Side-chain swaps in a minibinder against a HAD family hydrolase

The target is a HAD family hydrolase from Gammaproteobacteria.

Target sequence: MVLTQTYSTTAYKLVIFDFDGTLADSFPFFVSTINHLADMHSFKKIYLDEVESFREISSREIMKNLGIPVWKLPAITQSFIKLMKVNSSKIPLFDHTDEMLAHLNEHGITVGLVSSNGYENVTSVLGSSCRYFSYFECGASFFGKASRLKQL

Starting binder: MEKEVTLEIDGKEYPVRASRVSDSAKDFFDERLVDKEKVGDNVYLYFFRYNGNEFKAIVVEEEEE

Co-folded model of the target and the binder:
Amino acid sequence: MVLTQTYSTTAYKLVIFDFDGTLADSFPFFVSTINHLADMHSFKKIYLDEVESFREISSREIMKNLGIPVWKLPAITQSFIKLMKVNSSKIPLFDHTDEMLAHLNEHGITVGLVSSNGYENVTSVLGSSCRYFSYFECGASFFGKASRLKQL
Amino acid sequence: MEKEVTLEIDGKEYPVRASRVSDSAKDFFDERLVDKEKVGDNVYLYFFRYNGNEFKAIVVEEEEE
Repeated sequence: MVLTQTYSTTAYKLVIFDFDGTLADSFPFFVSTINHLADMHSFKKIYLDEVESFREISSREIMKNLGIPVWKLPAITQSFIKLMKVNSSKIPLFDHTDEMLAHLNEHGITVGLVSSNGYENVTSVLGSSCRYFSYFECGASFFGKASRLKQL
Repeated sequence: MEKEVTLEIDGKEYPVRASRVSDSAKDFFDERLVDKEKVGDNVYLYFFRYNGNEFKAIVVEEEEE
């Protein structure tokens, strides 16, 4: 019997990145923006010495600590998205992000992006680095949140 | 030879052109991988370093037999 050799031993590599805190150094913008939003929407500010503890707790716990009722979230989120759109030039990519993505592309690796952020913000901050991505899925995430990862 | 493969994540399909991936794709991660965690069938969360910076990514691996 003659078997046609296939690429079954070849690993198909699909690499999917998150945006905020992975490719984009957006946490300083988040901190500076969340306190501005606190003034606009009347909730508790985050001070610099509290900031690192907020990296370690869930989004639900952050919202409780800031006193943000669920019914206010759409308006606060829209304000945040608008502030990021206006300030996207102030959000850098982490050092070597473009070089890393280029290197993956040179190895023939398909690269995608999944983010809870908006498509317009993501592409504006990435700039020319968008060229390394085969697809974008915005408004969704399976990074860093157990409930979304368990659904895979 | 290239093949079109459909990847399904969270009920959404992604048509991906899968080609014969060279040993260099494995070499990229073998040199740089810090840790990986299984998060689904053939789906892993990779932590790797590139020029001193740590990155994380979801990586879909083909199951080998």

Every structure and binding outcome here comes from computational prediction rather than measurement.

The first mutant combines p.Asp10Val and p.Tyr50Trp. Binder loop residue Asp10 has no stable contact, while Tyr50 lies against target Glu99, Met100 and His103 and hydrogen-bonds to His103. Predicted affinity falls sharply, and the model finds no reliable binding mode. Tryptophan may be too bulky here, but the two swaps cannot be separated.

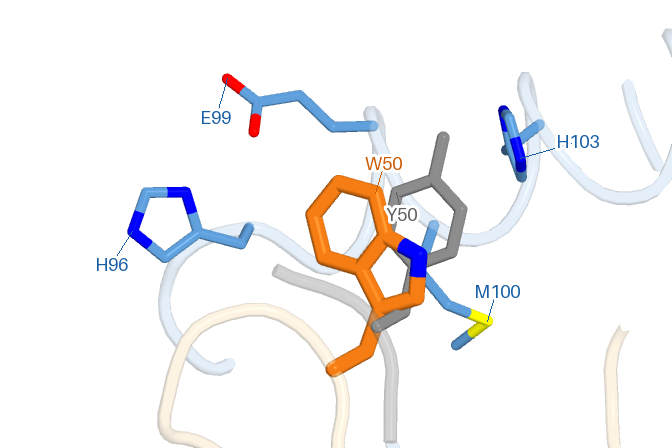
The p.Tyr50Trp swap near target His96, Glu99, Met100 and His103, with the old side chain gray, the new one orange and target residues blue. Dashes in these pictures mark polar contacts in a single prediction; the text goes by what most predictions agree on, which may be fewer bonds.

Next is p.Leu7Lys, in the binder's first strand, where leucine touches target Leu14. The prediction is essentially unchanged, so the starting design stays. Lysine finds no lasting partner and the binder shifts, suggesting that this leucine contact contributes little at this stage.

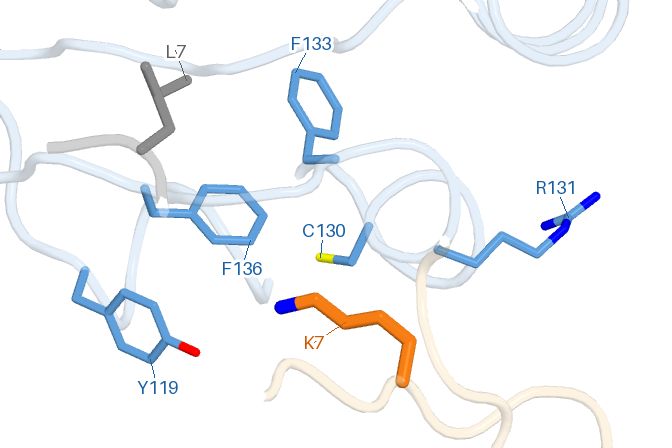
The p.Leu7Lys swap, old binder overlaid on the new pose, with target Tyr119, Cys130, Arg131, Phe133 and Phe136.

In the binder's helix, p.Phe28His replaces a ring resting against target His103, Leu104 and His107. The calculation strongly disfavors it and yields no trustworthy complex. Histidine is smaller and more polar, so this patch probably needs a hydrophobic ring.

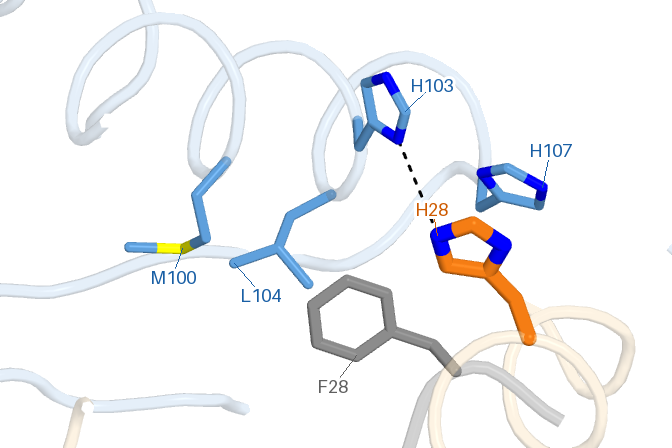
The p.Phe28His swap beside target Met100, His103, Leu104 and His107.

Three swaps come together in p.Val21Ala, p.Ala25Ser and p.Glu64Leu. Beforehand, Val21 touches target Ala11 and Tyr12, Ala25 touches Ile109, and Glu64 grazes Thr9. The mutant comes out ahead in the prediction and becomes the best design so far. Ala21 adds target Lys13, Ser25 hydrogen-bonds to the backbones of Tyr12 and His107, and Leu64 pairs with Thr9's backbone while covering Ala11. Small residues may let the helix and neighboring loop settle closer, though no single swap can take the credit.

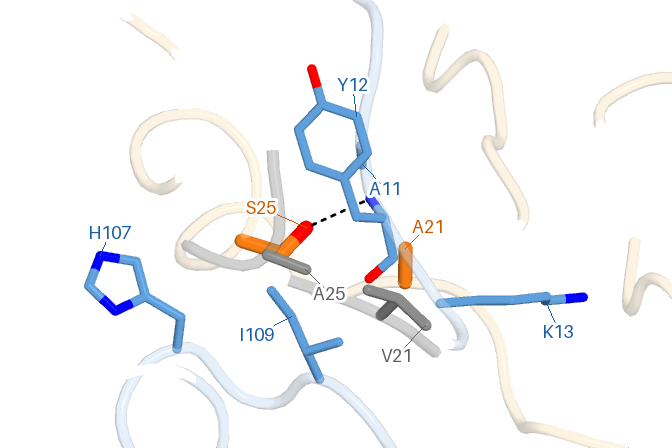
The p.Val21Ala and p.Ala25Ser swaps, old binder overlaid on the new pose, with target Ala11, Tyr12, Lys13, His107 and Ile109.

On that background, p.Glu63Asn alters a fifth-strand residue that hydrogen-bonds to target Thr9 and Thr10. It is expected to reduce affinity and is dropped. Asparagine holds neither threonine, probably because it is too short to reach.

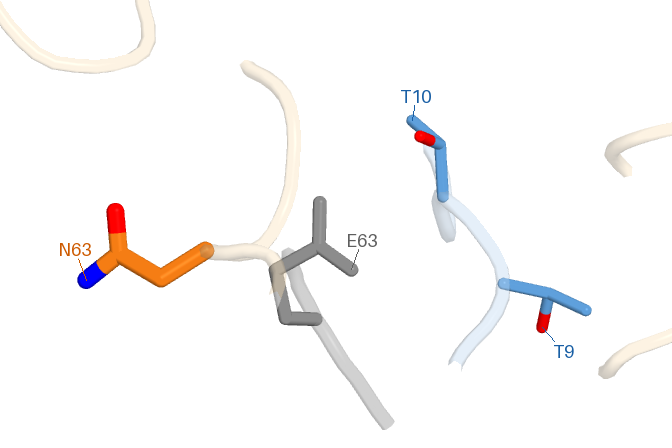
The p.Glu63Asn swap near target Thr9 and Thr10.

With p.Tyr14Met, the binder's second strand trades a ring that touches target Glu137 for a flexible chain. This mutant comes out behind in the prediction. Methionine keeps Glu137 and adds Tyr135, but binder Ala21 and Ser25 lose contacts elsewhere. The rigid ring may help seat the binder.

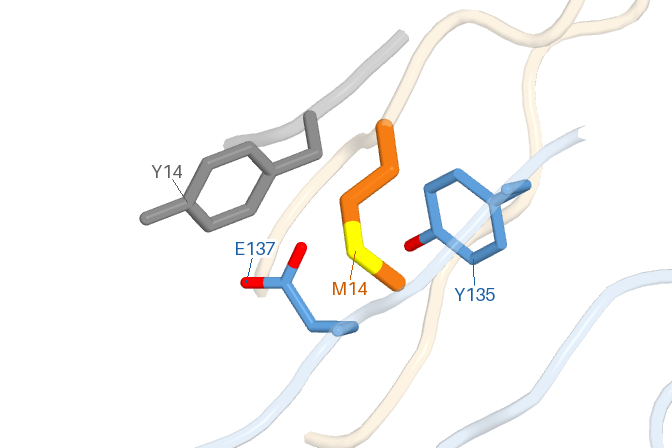
The p.Tyr14Met swap with target Tyr135 and Glu137.

Another mutant carries p.Val16Ile, p.Ser25Val and p.Leu64Glu. Val16 touches target Leu14 and Tyr135, Ser25 bonds to the Tyr12 and His107 backbones, and Leu64 pairs with Thr9. The set is computed to be unfavorable. Ile16 keeps the same partners, but the hydrogen bonds at positions 25 and 64 disappear and the binder moves. Valine has no hydroxyl to offer Tyr12, which plausibly explains part of the loss.

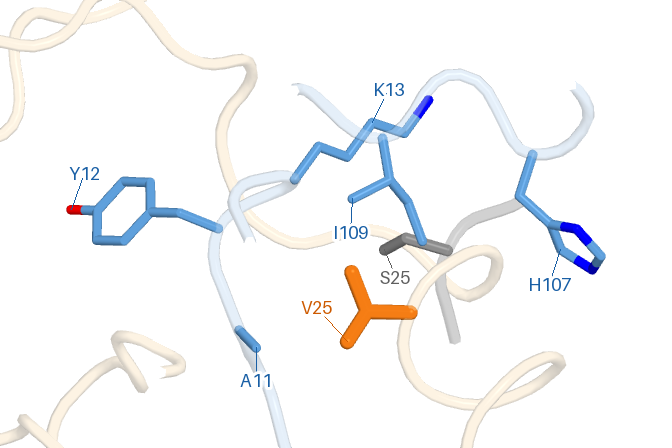
The p.Ser25Val swap with target Ala11, Tyr12, Lys13, His107 and Ile109.

Then come p.Ala21Gly, p.Tyr50Phe and p.Phe55Tyr. Ala21 sits against target Ala11 through Lys13, Tyr50 hydrogen-bonds to His103, and Phe55 touches Leu23 and Met100. Predicted affinity falls. Tyr55 gains a hydrogen bond to target Thr97, but Phe50 loses the one to His103 and Gly21 makes only glancing contact. Those losses may outweigh the gain.

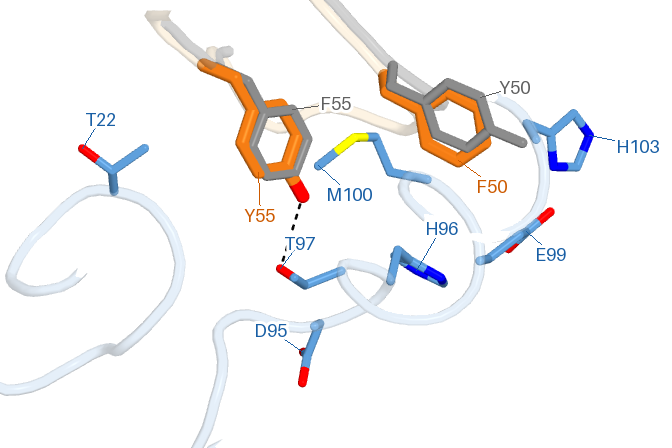
The p.Phe55Tyr and p.Tyr50Phe swaps with target Thr22, Asp95, His96, Thr97, Glu99, Met100 and His103.

The fifth-strand swap p.Lys56Leu replaces a lysine that only brushes target Phe17 and Thr22. The calculation disfavors it. Leucine also stays at the margin, while the binder shifts and its Ser25 loses the bond to target Tyr12. The local contacts do not explain that movement.

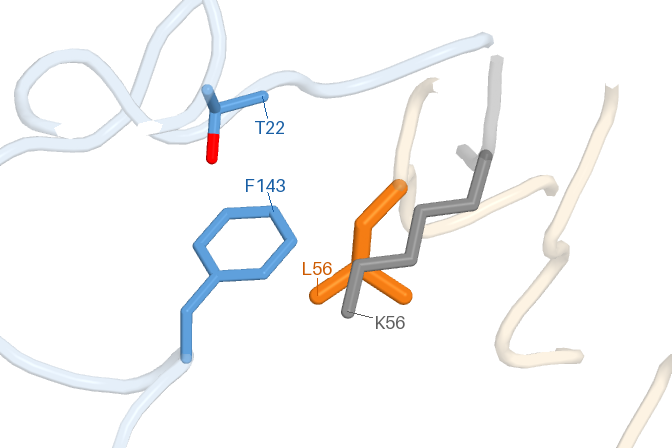
The p.Lys56Leu swap near target Thr22 and Phe143.

Near the binder's N-terminus, p.Lys3Glu reverses the charge of a residue lying just within reach of target Lys13. Predicted affinity rises, making this the best design so far. Glu3 forms a salt bridge with Lys13, so a likely repulsion becomes an attraction. Binder Glu37 also picks up a salt bridge with target Arg148.

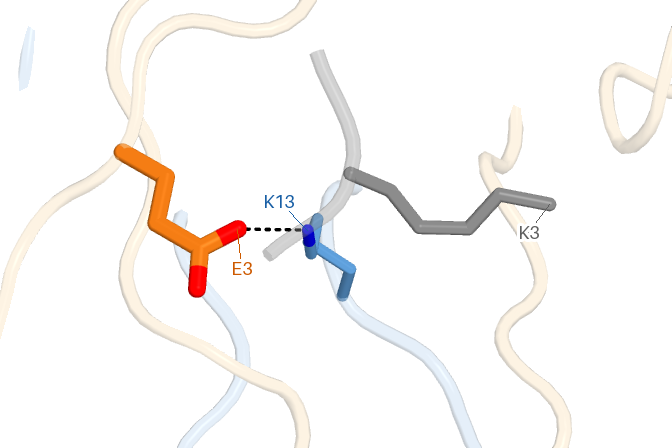
The p.Lys3Glu swap, old binder overlaid on the new pose, with target Lys13.

Building on that, p.Val16Ile is paired with p.Asn51Lys. Val16 touches target Leu14 and Tyr135, and loop residue Asn51 touches His96 and hydrogen-bonds to Glu99. The calculation favors the pair, and both swaps enter the best design so far. Lys51 makes a salt bridge with Glu99, Ile16 keeps its partners, and binder Asp10 takes over target Arg148 from Glu37. The charge pair at Glu99 is an appealing explanation, but neither swap is tested alone.

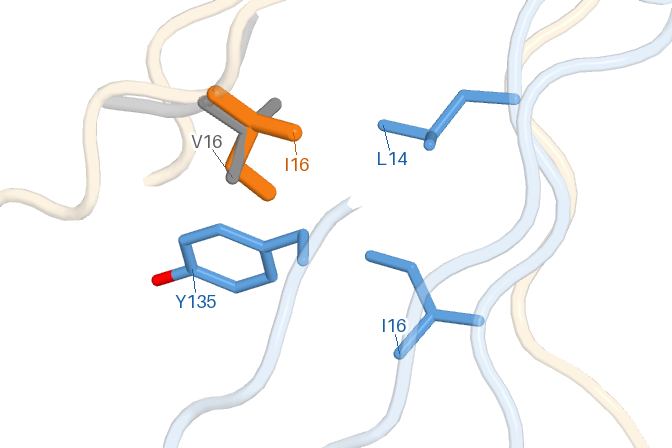
The p.Val16Ile swap with target Leu14, Ile16 and Tyr135.

In the second strand, p.Arg17Met changes a residue that scarcely reaches target Thr110. The prediction stays level and arginine is kept. Methionine is equally peripheral, so this side chain probably matters little to the interface.

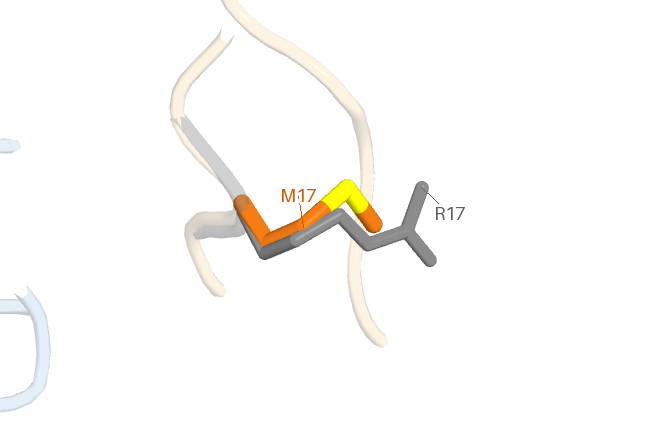
The p.Arg17Met swap, with no target residue close enough to draw.

The pair p.Tyr50Ala and p.Glu61Asn alters the tyrosine spanning target His96, Glu99, Met100 and His103, plus a glutamate touching Thr10 and Tyr12. It comes out far behind in the prediction, with no dependable placement of the binder. Removing the large ring is the likelier cause, although Asn61 could contribute.

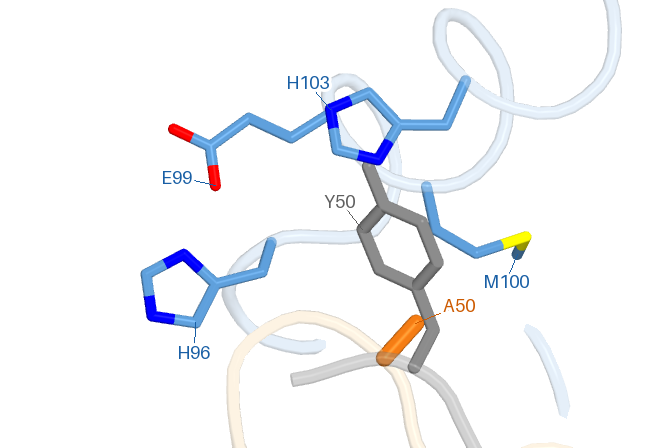
The p.Tyr50Ala swap beside target His96, Glu99, Met100 and His103.

With p.Val5Lys, the change falls on a first-strand valine nestled against target Lys13, Leu14 and Gln151. It is computed to be unfavorable. Lysine makes no stable contact, and the bridge from binder Asp10 to target Arg148 disappears. A long positive chain probably suits neither the hydrophobic Leu14 nor the like-charged Lys13.

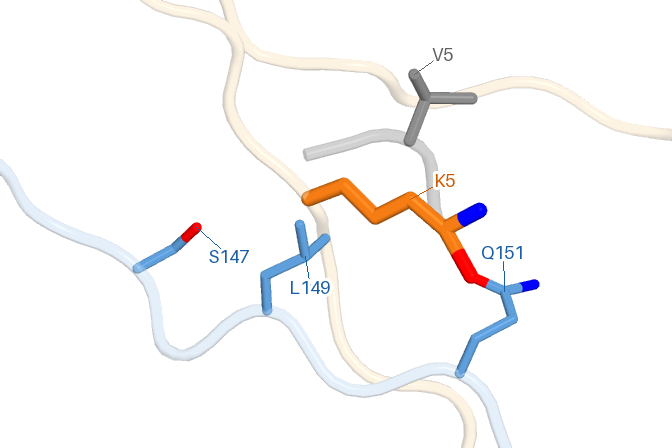
The p.Val5Lys swap, old binder overlaid on the new pose, with target Ser147, Leu149 and Gln151.

Next are p.Leu7Phe, p.Glu8Lys and p.Glu62Asp. Leu7 now touches target Leu149 and Gln151, Glu8 holds Lys150 by backbone pairing and a salt bridge, and Glu62 pairs with Ala11 and bridges to Lys13. Predicted affinity drops steeply. Asp62 preserves its interactions, but Phe7 moves to target Leu14 and Ile16, and Lys8 loses its partners. Putting lysine opposite Lys150 may help release the target's C-terminal segment.

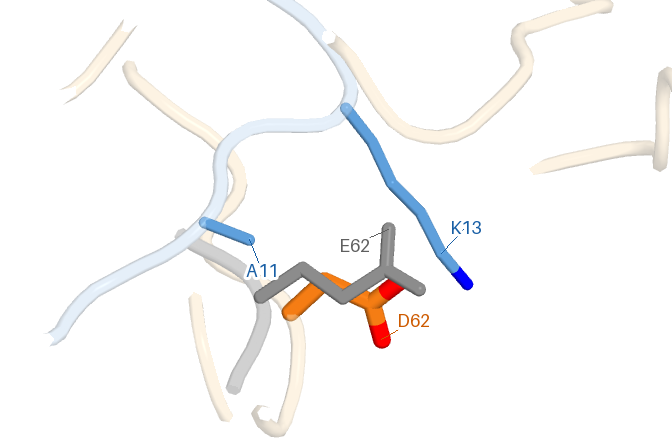
The p.Glu62Asp swap with target Ala11 and Lys13.

Position 63 returns with p.Glu63His, replacing the glutamate bonded to target Thr9 and Thr10. The computed result is about even, so glutamate stays. Histidine retains the hydrogen bond and contact with Thr10, which asparagine lost. Reaching that threonine seems to matter more than carrying a negative charge.

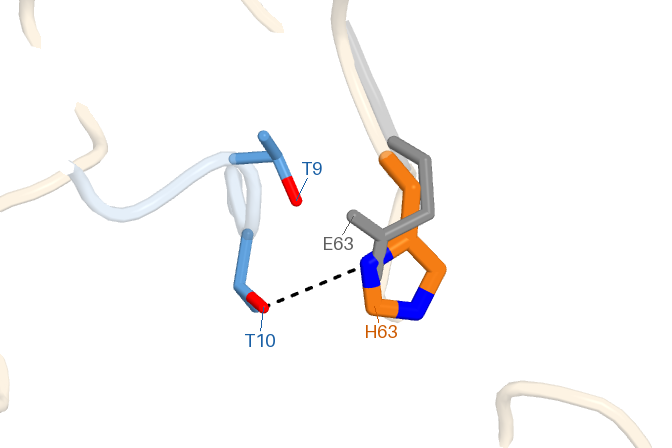
The p.Glu63His swap with target Thr9 and Thr10.

Another combination is p.Asp41Asn, p.Glu62Leu and p.Glu63Lys. Asp41 skims target Gln151, Glu62 bridges to Lys13, and Glu63 bonds to Thr9 and Thr10. The mutant is expected to reduce affinity greatly. Asn41 has no lasting contact, Leu62 keeps its backbone pairing but loses the salt bridge, and Lys63 lets go of Thr10. Losing these neighboring polar anchors together is a plausible cause.

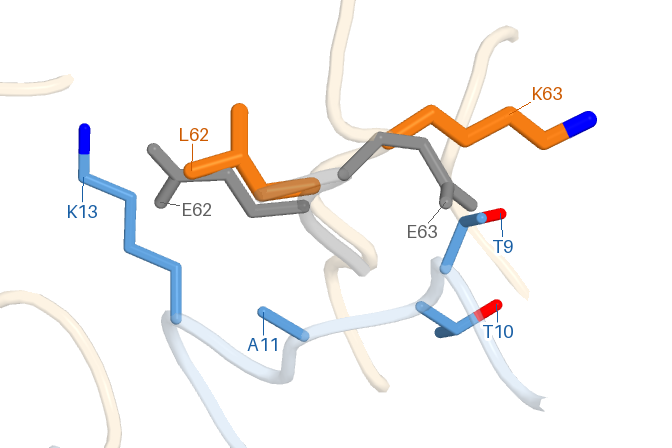
The p.Glu62Leu and p.Glu63Lys swaps with target Thr9, Thr10, Ala11 and Lys13.

In p.Asp41Tyr with p.Phe48Tyr, the residues replaced are the loop aspartate near target Gln151 and a fourth-strand ring against Phe17 and Met100. The calculation disfavors the pair. Tyr41 finds no partner, and Tyr48 keeps the old contacts without gaining a hydrogen bond. An unpaired hydroxyl in a hydrophobic site could be costly, though its effect is not isolated.

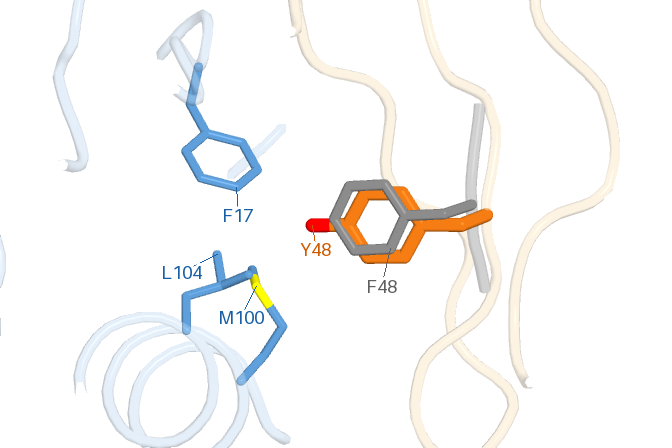
The p.Phe48Tyr swap with target Phe17, Met100 and Leu104.

The best design overall carries p.Lys3Glu, p.Val16Ile, p.Val21Ala, p.Ala25Ser, p.Asn51Lys and p.Glu64Leu. It comes out far ahead of the start in the prediction, with a confidently modelled interface.

Final binder: MEEEVTLEIDGKEYPIRASRASDSSKDFFDERLVDKEKVGDNVYLYFFRYKGNEFKAIVVEEELE

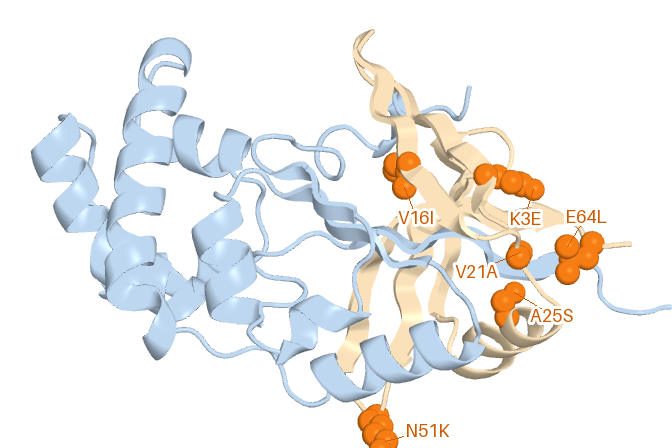
The final complex, target pale blue and binder pale orange, with side chains that differ from the start as orange spheres.

For this target, the predictions favor a binder that pairs its strands with exposed backbone and covers the hydrophobic surface alongside. Binder residues 58, 60, 62 and 64 pair along target Thr9 to Ile16, while residues 6 and 8 pair with Leu152 and Lys150. Binder Phe28, Phe48, Tyr50 and Phe55 cover target Phe17, Leu23, Met100, His103 and Leu104. Phe28 has the clearest support, since the evidence for the other rings comes from combined swaps.

Around that core, the calculations favor acidic residues at binder positions 3, 8 and 62 facing target Lys13 and Lys150, and probably lysine at 51 facing Glu99. They also point to valine at 5, tyrosine at 14, small alanine and serine at 21 and 25, and a side chain at 63 that can hydrogen-bond to target Thr10. The things to avoid are positive charges beside the target's lysines, polar groups in the hydrophobic patch, and losing the ring or hydroxyl of binder Tyr50. Extra hydrophobicity at the marginal binder positions 17 and 56 brings no predicted benefit.